Student: An arginine on a helix of the target has acidic, polar and hydrophobic binder side chains gathered around it. The target is a phage tail assembly chaperone protein from Cohaesibacter, possibly just one domain.

Target sequence: MTLHDKLLRVANSYSEIVSRRLSAVSRQFFNDGQKLLAIEHGATLTCIRYEQAMRDFALNWPEGSEWPSDVDWPSDVPRQSVAKEPA

Starting binder, a 94-residue minibinder: NLYEKLVEKYSKDKLKRLIRKRGKDALDEIMDYYLIVLGVRASPEVNEIINKAHDSDDIDEMVRLMRKAMIVQPKLFEAFKIYVKKVKEEEKNQ

Co-folded model of the target and the binder:
């Protein structure tokens, strides 16, 4: 998966968990309601910005909710216990 | 000053009704309509205001912040008037 695909996977999962439109998630995490829609349509960020966004999602991930299993959790963010965490 | 009073007079009760009906989802629907349907992109300052409104549980504070957004970015007041017409038309067709 590209960094682009990983970010969208995480953002869409967050959107479903908190029941907010993707534009609202985009406003929350990028201060720009159009950013995630633009990324869906081929816009890119720097690697540093992608990593920062992943940290921000991880830091704000709803307690007890599962993180997408096909995307690595950011190594520099402490991880909370999750009931379905692999051994 | 005068513009701020016009925005308050037009929007206060309309916003309160919309938010009372749907809660915080009303804020997201309104901002989504501006962006997706009307092509009106909120400024960075407005997005901060809207995020703050979402953090509040006080309907009067949410209304105050939504009005503040229209003061900060006047194009949003024009967009709000269009949105209100759309909602009224939908209510007539129920």
């Amino acid at each position: 998966m590209t960094l682009h695909d990983k970010l969208l996977r995480v953002a869409n999962s967050y959107s479903e968990i908190v029941s907010r439109r993707l534009s609202a998630v985009s406003r929350q995490f990028f201060n720009d309601g159009q950013k995630l829609l633009a990324i869906e349509h081929g816009a890119t960020l720097t690697c540093i910005r992608y990593e920062q966004a992943m940290r921000d999602f991880a830091l704000n991930w709803p307690e007890g909710s599962e993180w997408p299993s096909d995307v690595d959790w950011p190594s520099d963010v402490p991880r909370q216990s999750v009931a379905k965490e692999p051994a | 000053n005068l513009y701020e009073k016009l925005v308050e007079k037009y929007s206060k009760d309309k916003l309160k009704r919309l938010i009372r009906k749907r809660g915080k989802d009303a804020l997201d629907e309104i901002m989504d309509y501006y962006l997706i349907v009307l092509g009106v992109r909120a400024s960075p300052e407005v997005n901060e205001i809207i995020n703050k409104a979402h953090d509040s549980d006080d309907i009067d504070e949410m209304v105050r912040l939504m009005r503040k957004a229209m003061i900060v970015q006047p194009k949003l007041f024009e967009a709000f008037k269009i949105y209100v017409k759309k909602v009224k038309e939908e209510e007539k067709n129920q």

What surrounds that arginine?

Tutor: It is target R27, met by binder D28, M31, N47, I50 and N51. Nearby on the target are R20, R21 and a loop running from N31 to G33, followed by Q34. All structures and binding effects here are computed, not measured.

Student: The first design combines Y33I, R41K and H54F. Binder Y33 has no steady contact, loop residue R41 forms a salt bridge with target D32 and hydrogen-bonds to target Q34, and H54 hydrogen-bonds to target R20. Is predicted binding increased, decreased or unchanged?

Tutor: Greatly decreased, with no reliable placement on the target. Phenylalanine cannot make histidine's hydrogen bond, and lysine has fewer donors than arginine, but no single change can be blamed.

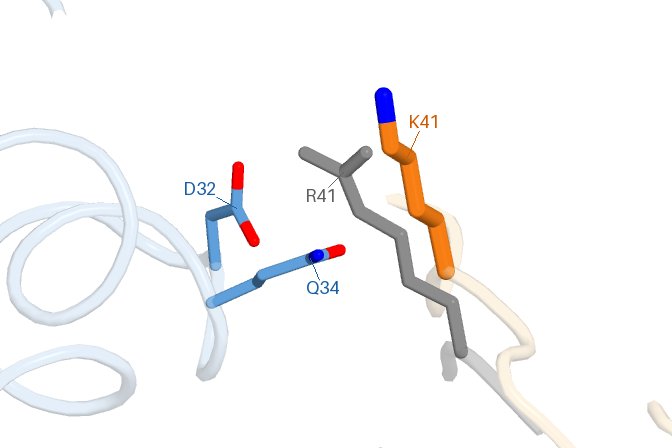
R41K near target D32 and Q34, overlaid on the earlier pose, with the old side chain gray, the new one orange and target residues blue. In every panel, a dashed line is a polar contact in that particular model; some don't hold up in repeat predictions, and the text doesn't count them.

Student: Binder D28, in helix 2, forms salt bridges with target R20 and R27 and rests against A24. Is D28T a predicted improvement over the incumbent, our best design so far?

Tutor: No, a step backward. The binder shifts, and threonine only grazes target R21 and S23. Binder L35 and I36 reach target L37, but M31 and N47 stop leaning on R27. Losing a negative charge among arginines is the likely cost.

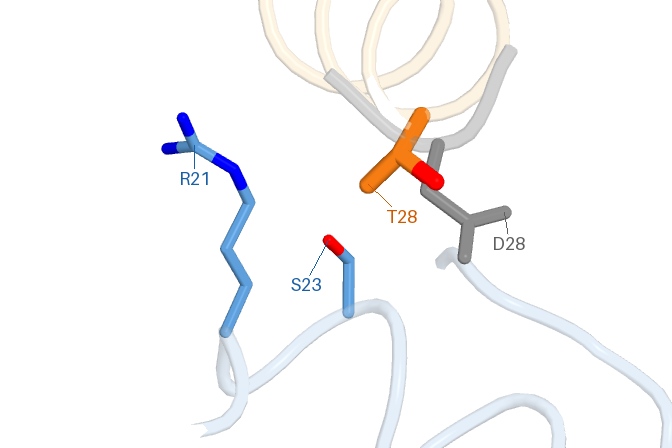
D28T with target R21 and S23, the old binder overlaid on the new pose.

Student: Binder V72, in helix 4, has no steady target contact. Is V72K expected to increase affinity?

Tutor: No, a decrease is expected, and the docking becomes uncertain. Contacts don't explain this; perhaps lysine disturbs the binder's own fold.

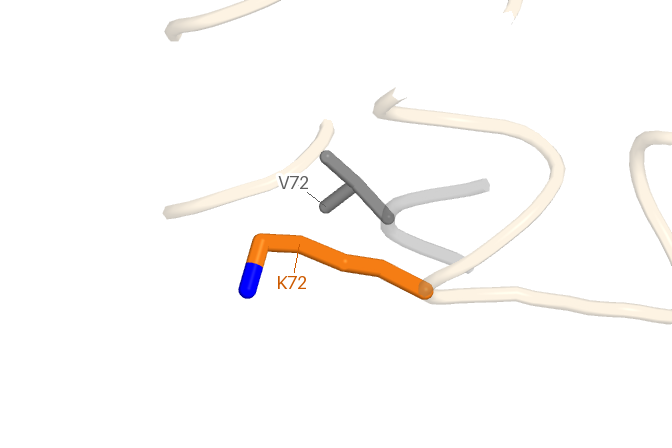
V72K, with no target residue close enough to draw.

Student: Now R41K alone, replacing the binder arginine that holds target D32 and Q34. Where does it stand in the predictions?

Tutor: Behind the incumbent. Lysine keeps the salt bridge to target D32 but loses Q34, and binder D32 no longer lies against target R21. Charge alone seems insufficient: arginine's broad, flat tip can serve two neighbors at once.

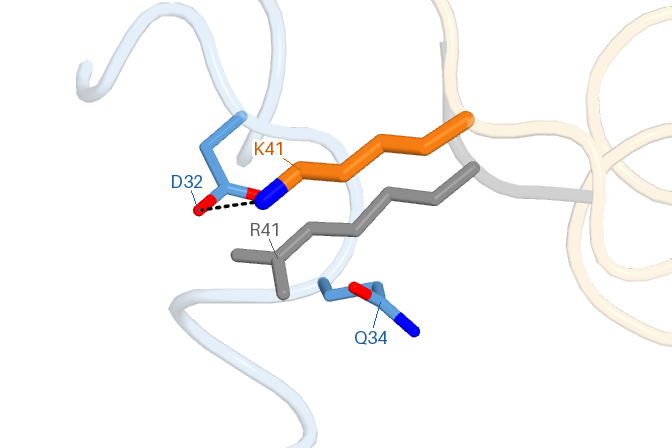
R41K with target D32 and Q34.

Student: Next come D32T, L35Q and R41Y. Binder D32, in helix 2, pairs with target R21 and hydrogen-bonds to S23. Loop residue L35 lies against target G33 and Q34, and R41 bridges target D32 and Q34. Is modelled binding impaired?

Tutor: Yes, severely, and no dependable pose emerges. Two charged partners of the target disappear together, a plausible cause, though the three changes cannot be separated.

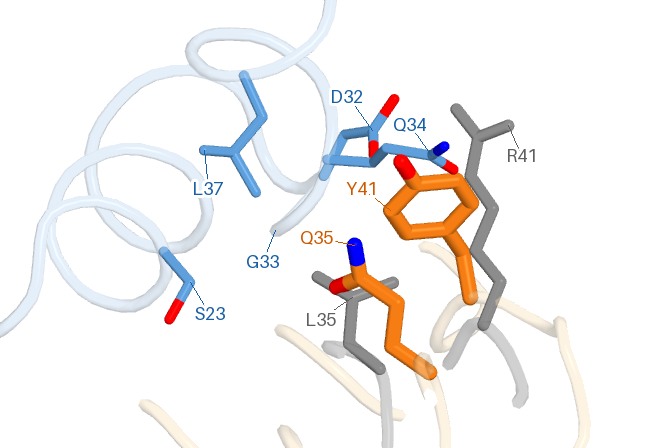
L35Q and R41Y overlaid on the earlier pose, with target S23, D32, G33, Q34 and L37.

Student: Consider D25M, R41K and E48D. Binder D25, in helix 2, pairs with target R21, R41 holds target D32 and Q34, and E48, in helix 3, just brushes target N31. How would you classify the predicted effect?

Tutor: Binding decreases, and the placement is uncertain. Methionine cannot form a salt bridge, but R41K is already unfavorable alone, so this says little about the other two.

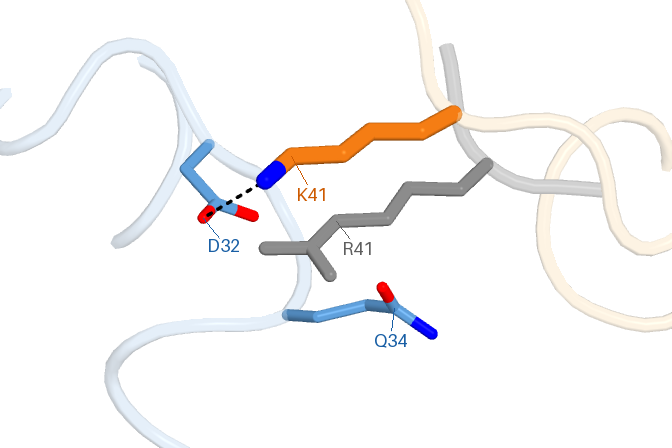
R41K, one of this design's changes, with target D32 and Q34.

Student: Binder I50, in helix 3, sits against target R27. Does I50R improve on the incumbent?

Tutor: No, it is predicted to be a large step backward, with no trustworthy pose. Isoleucine offers a hydrophobic surface to R27, whereas arginine probably brings bulk and a repelling charge.

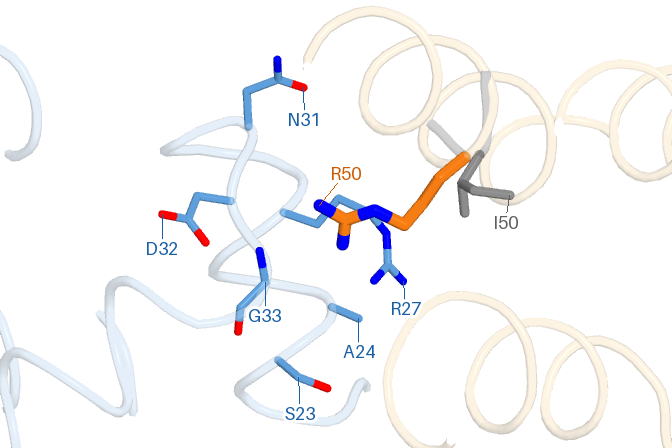
I50R overlaid on the earlier pose, with target R27 and its neighbors S23, A24 and N31 to G33.

Student: Binder M31, in helix 2, also touches target R27. Should we expect higher affinity from M31W?

Tutor: No, lower affinity is expected, and the binder finds no clear position. Tryptophan can stack with arginine, but its rigid ring may not fit where flexible methionine does.

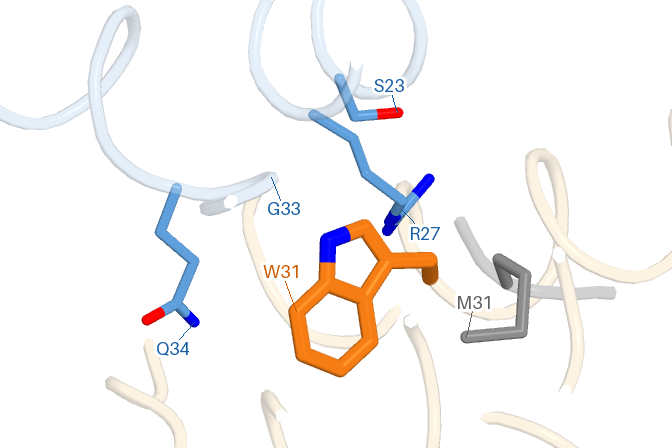
M31W with target S23, R27, G33 and Q34.

Student: Binder N47, in helix 3, touches target R27 and N31 and hydrogen-bonds to the N31 backbone. Where does N47Q rank?

Tutor: Behind the incumbent in predicted binding. Glutamine hydrogen-bonds to target D32 and the G33 backbone instead, and the binder shifts, with its own D32 losing the bond to target S23. The extra carbon seems to carry the amide past its original partner.

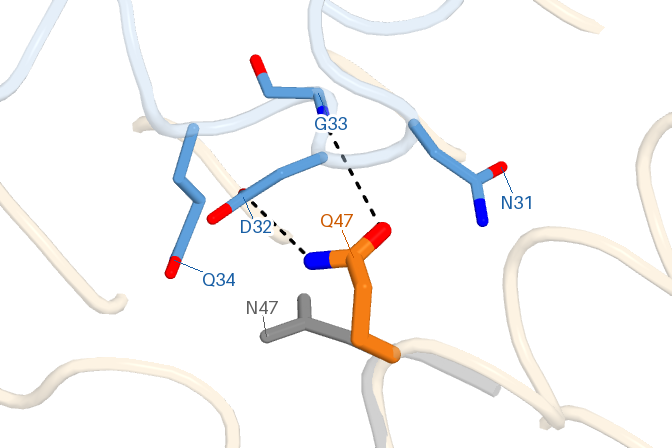
N47Q with target N31 to Q34, the old binder overlaid on the new pose.

Student: Does N47M, replacing that same asparagine beside target R27 and N31, impair binding?

Tutor: Yes, a large loss is predicted, without a reliable pose. Methionine is longer and lacks the amide. Both substitutions suggest that this spot suits a short hydrogen-bonding side chain.

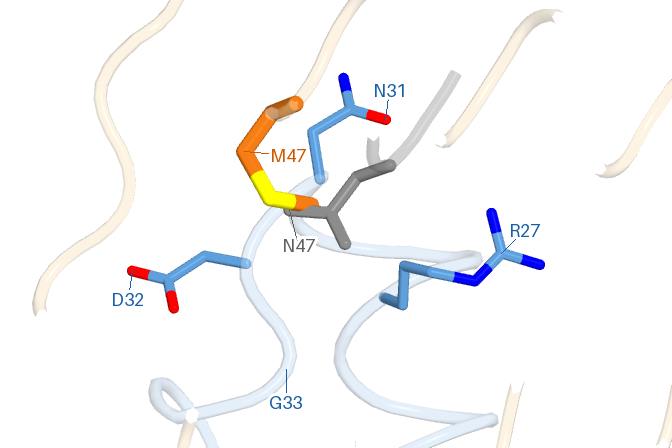
N47M with target R27, N31, D32 and G33.

Student: Binder E29, in helix 2, forms a salt bridge with target R21. With E29D, does predicted binding rise, fall or hold?

Tutor: It falls, and the pose is uncertain. The charge is the same, so aspartate's shorter reach or weaker preference for helices may be responsible.

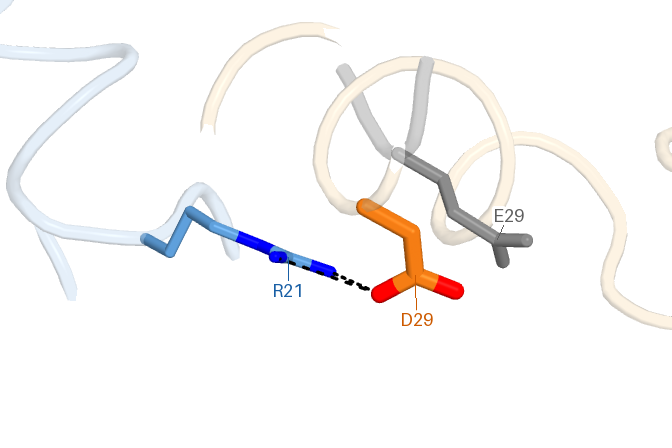
E29D with target R21.

Student: Binder V40, in the loop, has no steady target contact. Is V40N an improvement?

Tutor: Yes, a predicted improvement, and it becomes the incumbent. The binder shifts, and N40 makes a backbone hydrogen bond with target Q34. Binder M31 leaves target R27 and also gains a backbone bond with Q34, L35 reaches target L37, and binder D32 loses its bond to target S23. Asparagine tolerates backbone shapes that valine resists, which may help the loop settle against Q34.

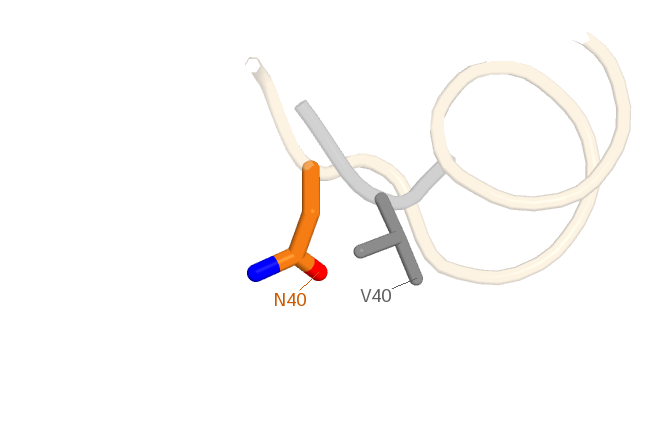
V40N, with the old binder overlaid on the new pose and no target residue close enough to draw.

Student: In this incumbent, binder L35 lies against target Q34, L37 and A38. Is L35P expected to raise affinity?

Tutor: Yes, an increase is expected, and the change is kept alongside V40N. Proline makes no steady target contact. Binder D25 gains a salt bridge with target R20 and touches A24, while M31 loses its bond with target Q34. Proline restricts the backbone, so the benefit may come from shaping the loop.

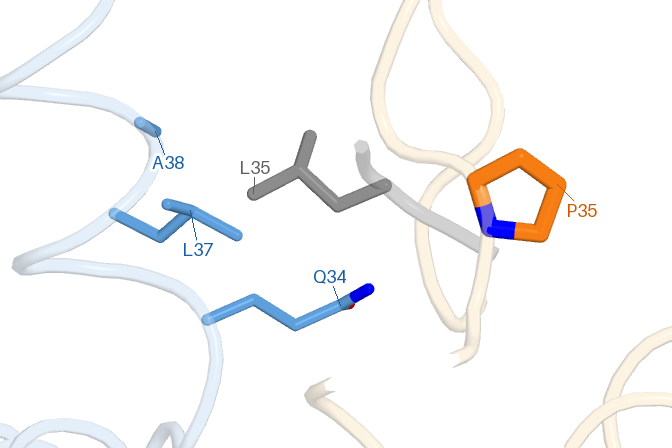
L35P with target Q34, L37 and A38.

Student: Now R41E, A42L and K92A. Binder R41 pairs with target D32 and touches Q34, its loop neighbor A42 makes a backbone hydrogen bond with Q34, and K92, in helix 5, has no steady contact. Where does this design stand?

Tutor: Far behind the incumbent in the predictions, with no convincing pose. Glutamate would face the like charge of target D32, making it the natural suspect, although it is not isolated.

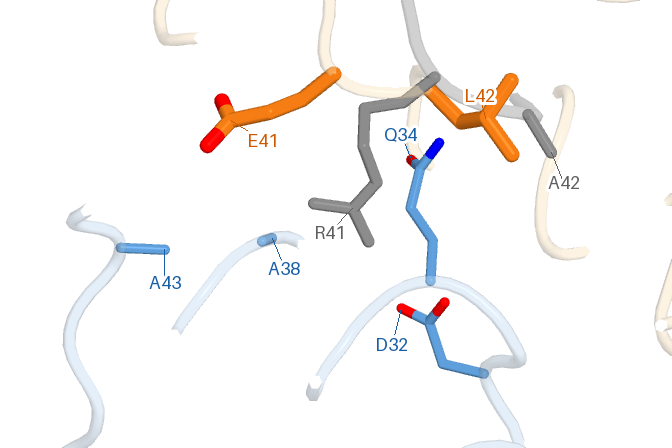
R41E and A42L with target D32, Q34, A38 and A43.

Student: Take A42L and K92A with Y34Q instead. Binder Y34, in the loop, only grazes target Q34, A42 has its backbone bond there, and K92 has no steady partner. Is binding impaired?

Tutor: Not at all; it is predicted to be enhanced, and all three changes enter the incumbent. L42 keeps the backbone bond and adds side-chain contact with target Q34, while the binder's new Q34 and A92 make no steady contacts. Binder D28 also reaches target G33. Leucine's extra surface may help, but the credit belongs to the set. This also strengthens the suspicion against R41E.

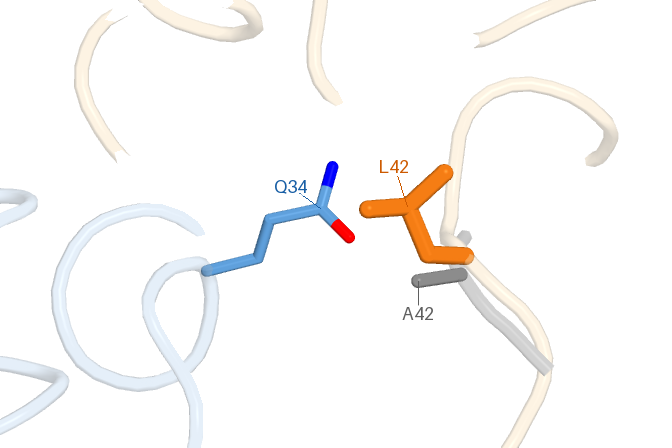
A42L with target Q34.

Student: Then I36E, R41K and L42I, all in the binder's loop. I36 rests against target L37, A38 and H41, R41 engages target D32 and Q34, and L42 touches Q34 and makes the backbone bond. Is predicted binding increased, decreased or unchanged?

Tutor: Greatly decreased. The binder shifts, E36 has no steady contact, and K41 loses the salt bridge and only skims target Q34. I42 keeps leucine's contacts. A charge probably suits that largely hydrophobic patch poorly, but R41K is unfavorable by itself, so the blame cannot be apportioned.

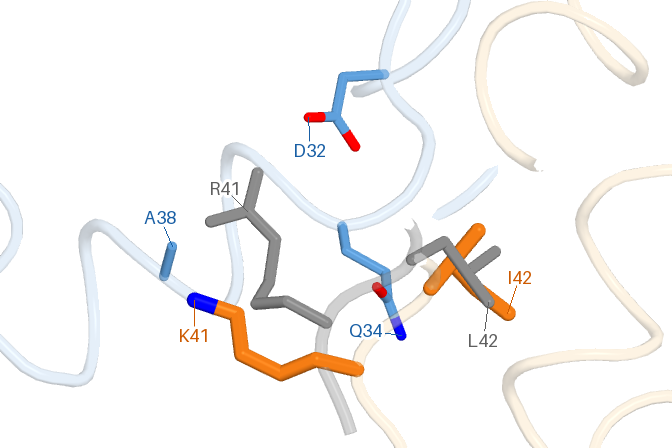
R41K and L42I with target D32, Q34 and A38.

Student: Which design is best overall?

Tutor: The one carrying Y34Q, L35P, V40N, A42L and K92A. It is predicted to bind far better than the start, with a confidently modelled interface.

Its sequence is: NLYEKLVEKYSKDKLKRLIRKRGKDALDEIMDYQPIVLGNRLSPEVNEIINKAHDSDDIDEMVRLMRKAMIVQPKLFEAFKIYVKKVKEEEANQ

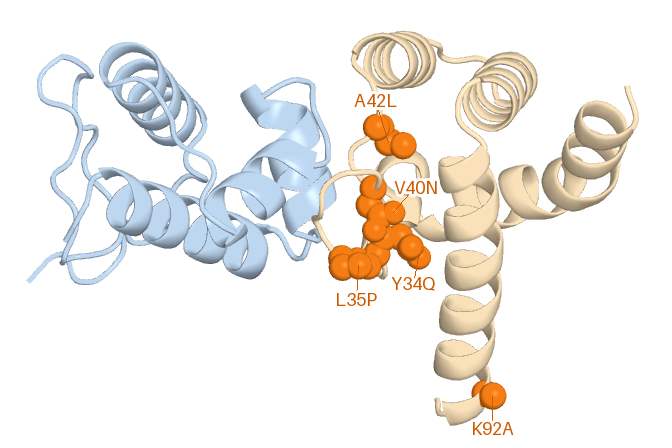
The whole final complex, with the target pale blue, the binder pale orange and side chains that differ from the start as orange spheres.

Student: So what does this target want from a binder?

Tutor: The predictions favor acids facing its arginines: binder D25 at target R20, D28 at R27, and the longer E29 together with binder D32 at R21. Target R27 is also met by hydrophobic I50, by H54, and by the short amides N47 and N51, which hydrogen-bond to it and to the target's N31 backbone.

In the binder's loop, they favor arginine at 41 for target D32 and Q34, and hydrophobic I36 against target L37, A38 and H41. Proline at 35 and asparagine at 40 probably shape that loop, where N40 and L42 make backbone bonds with target Q34.

They disfavor removing the charge at binder position 28, shortening 29, lengthening 47, or placing tryptophan at 31, arginine at 50, or lysine at 41 or 72.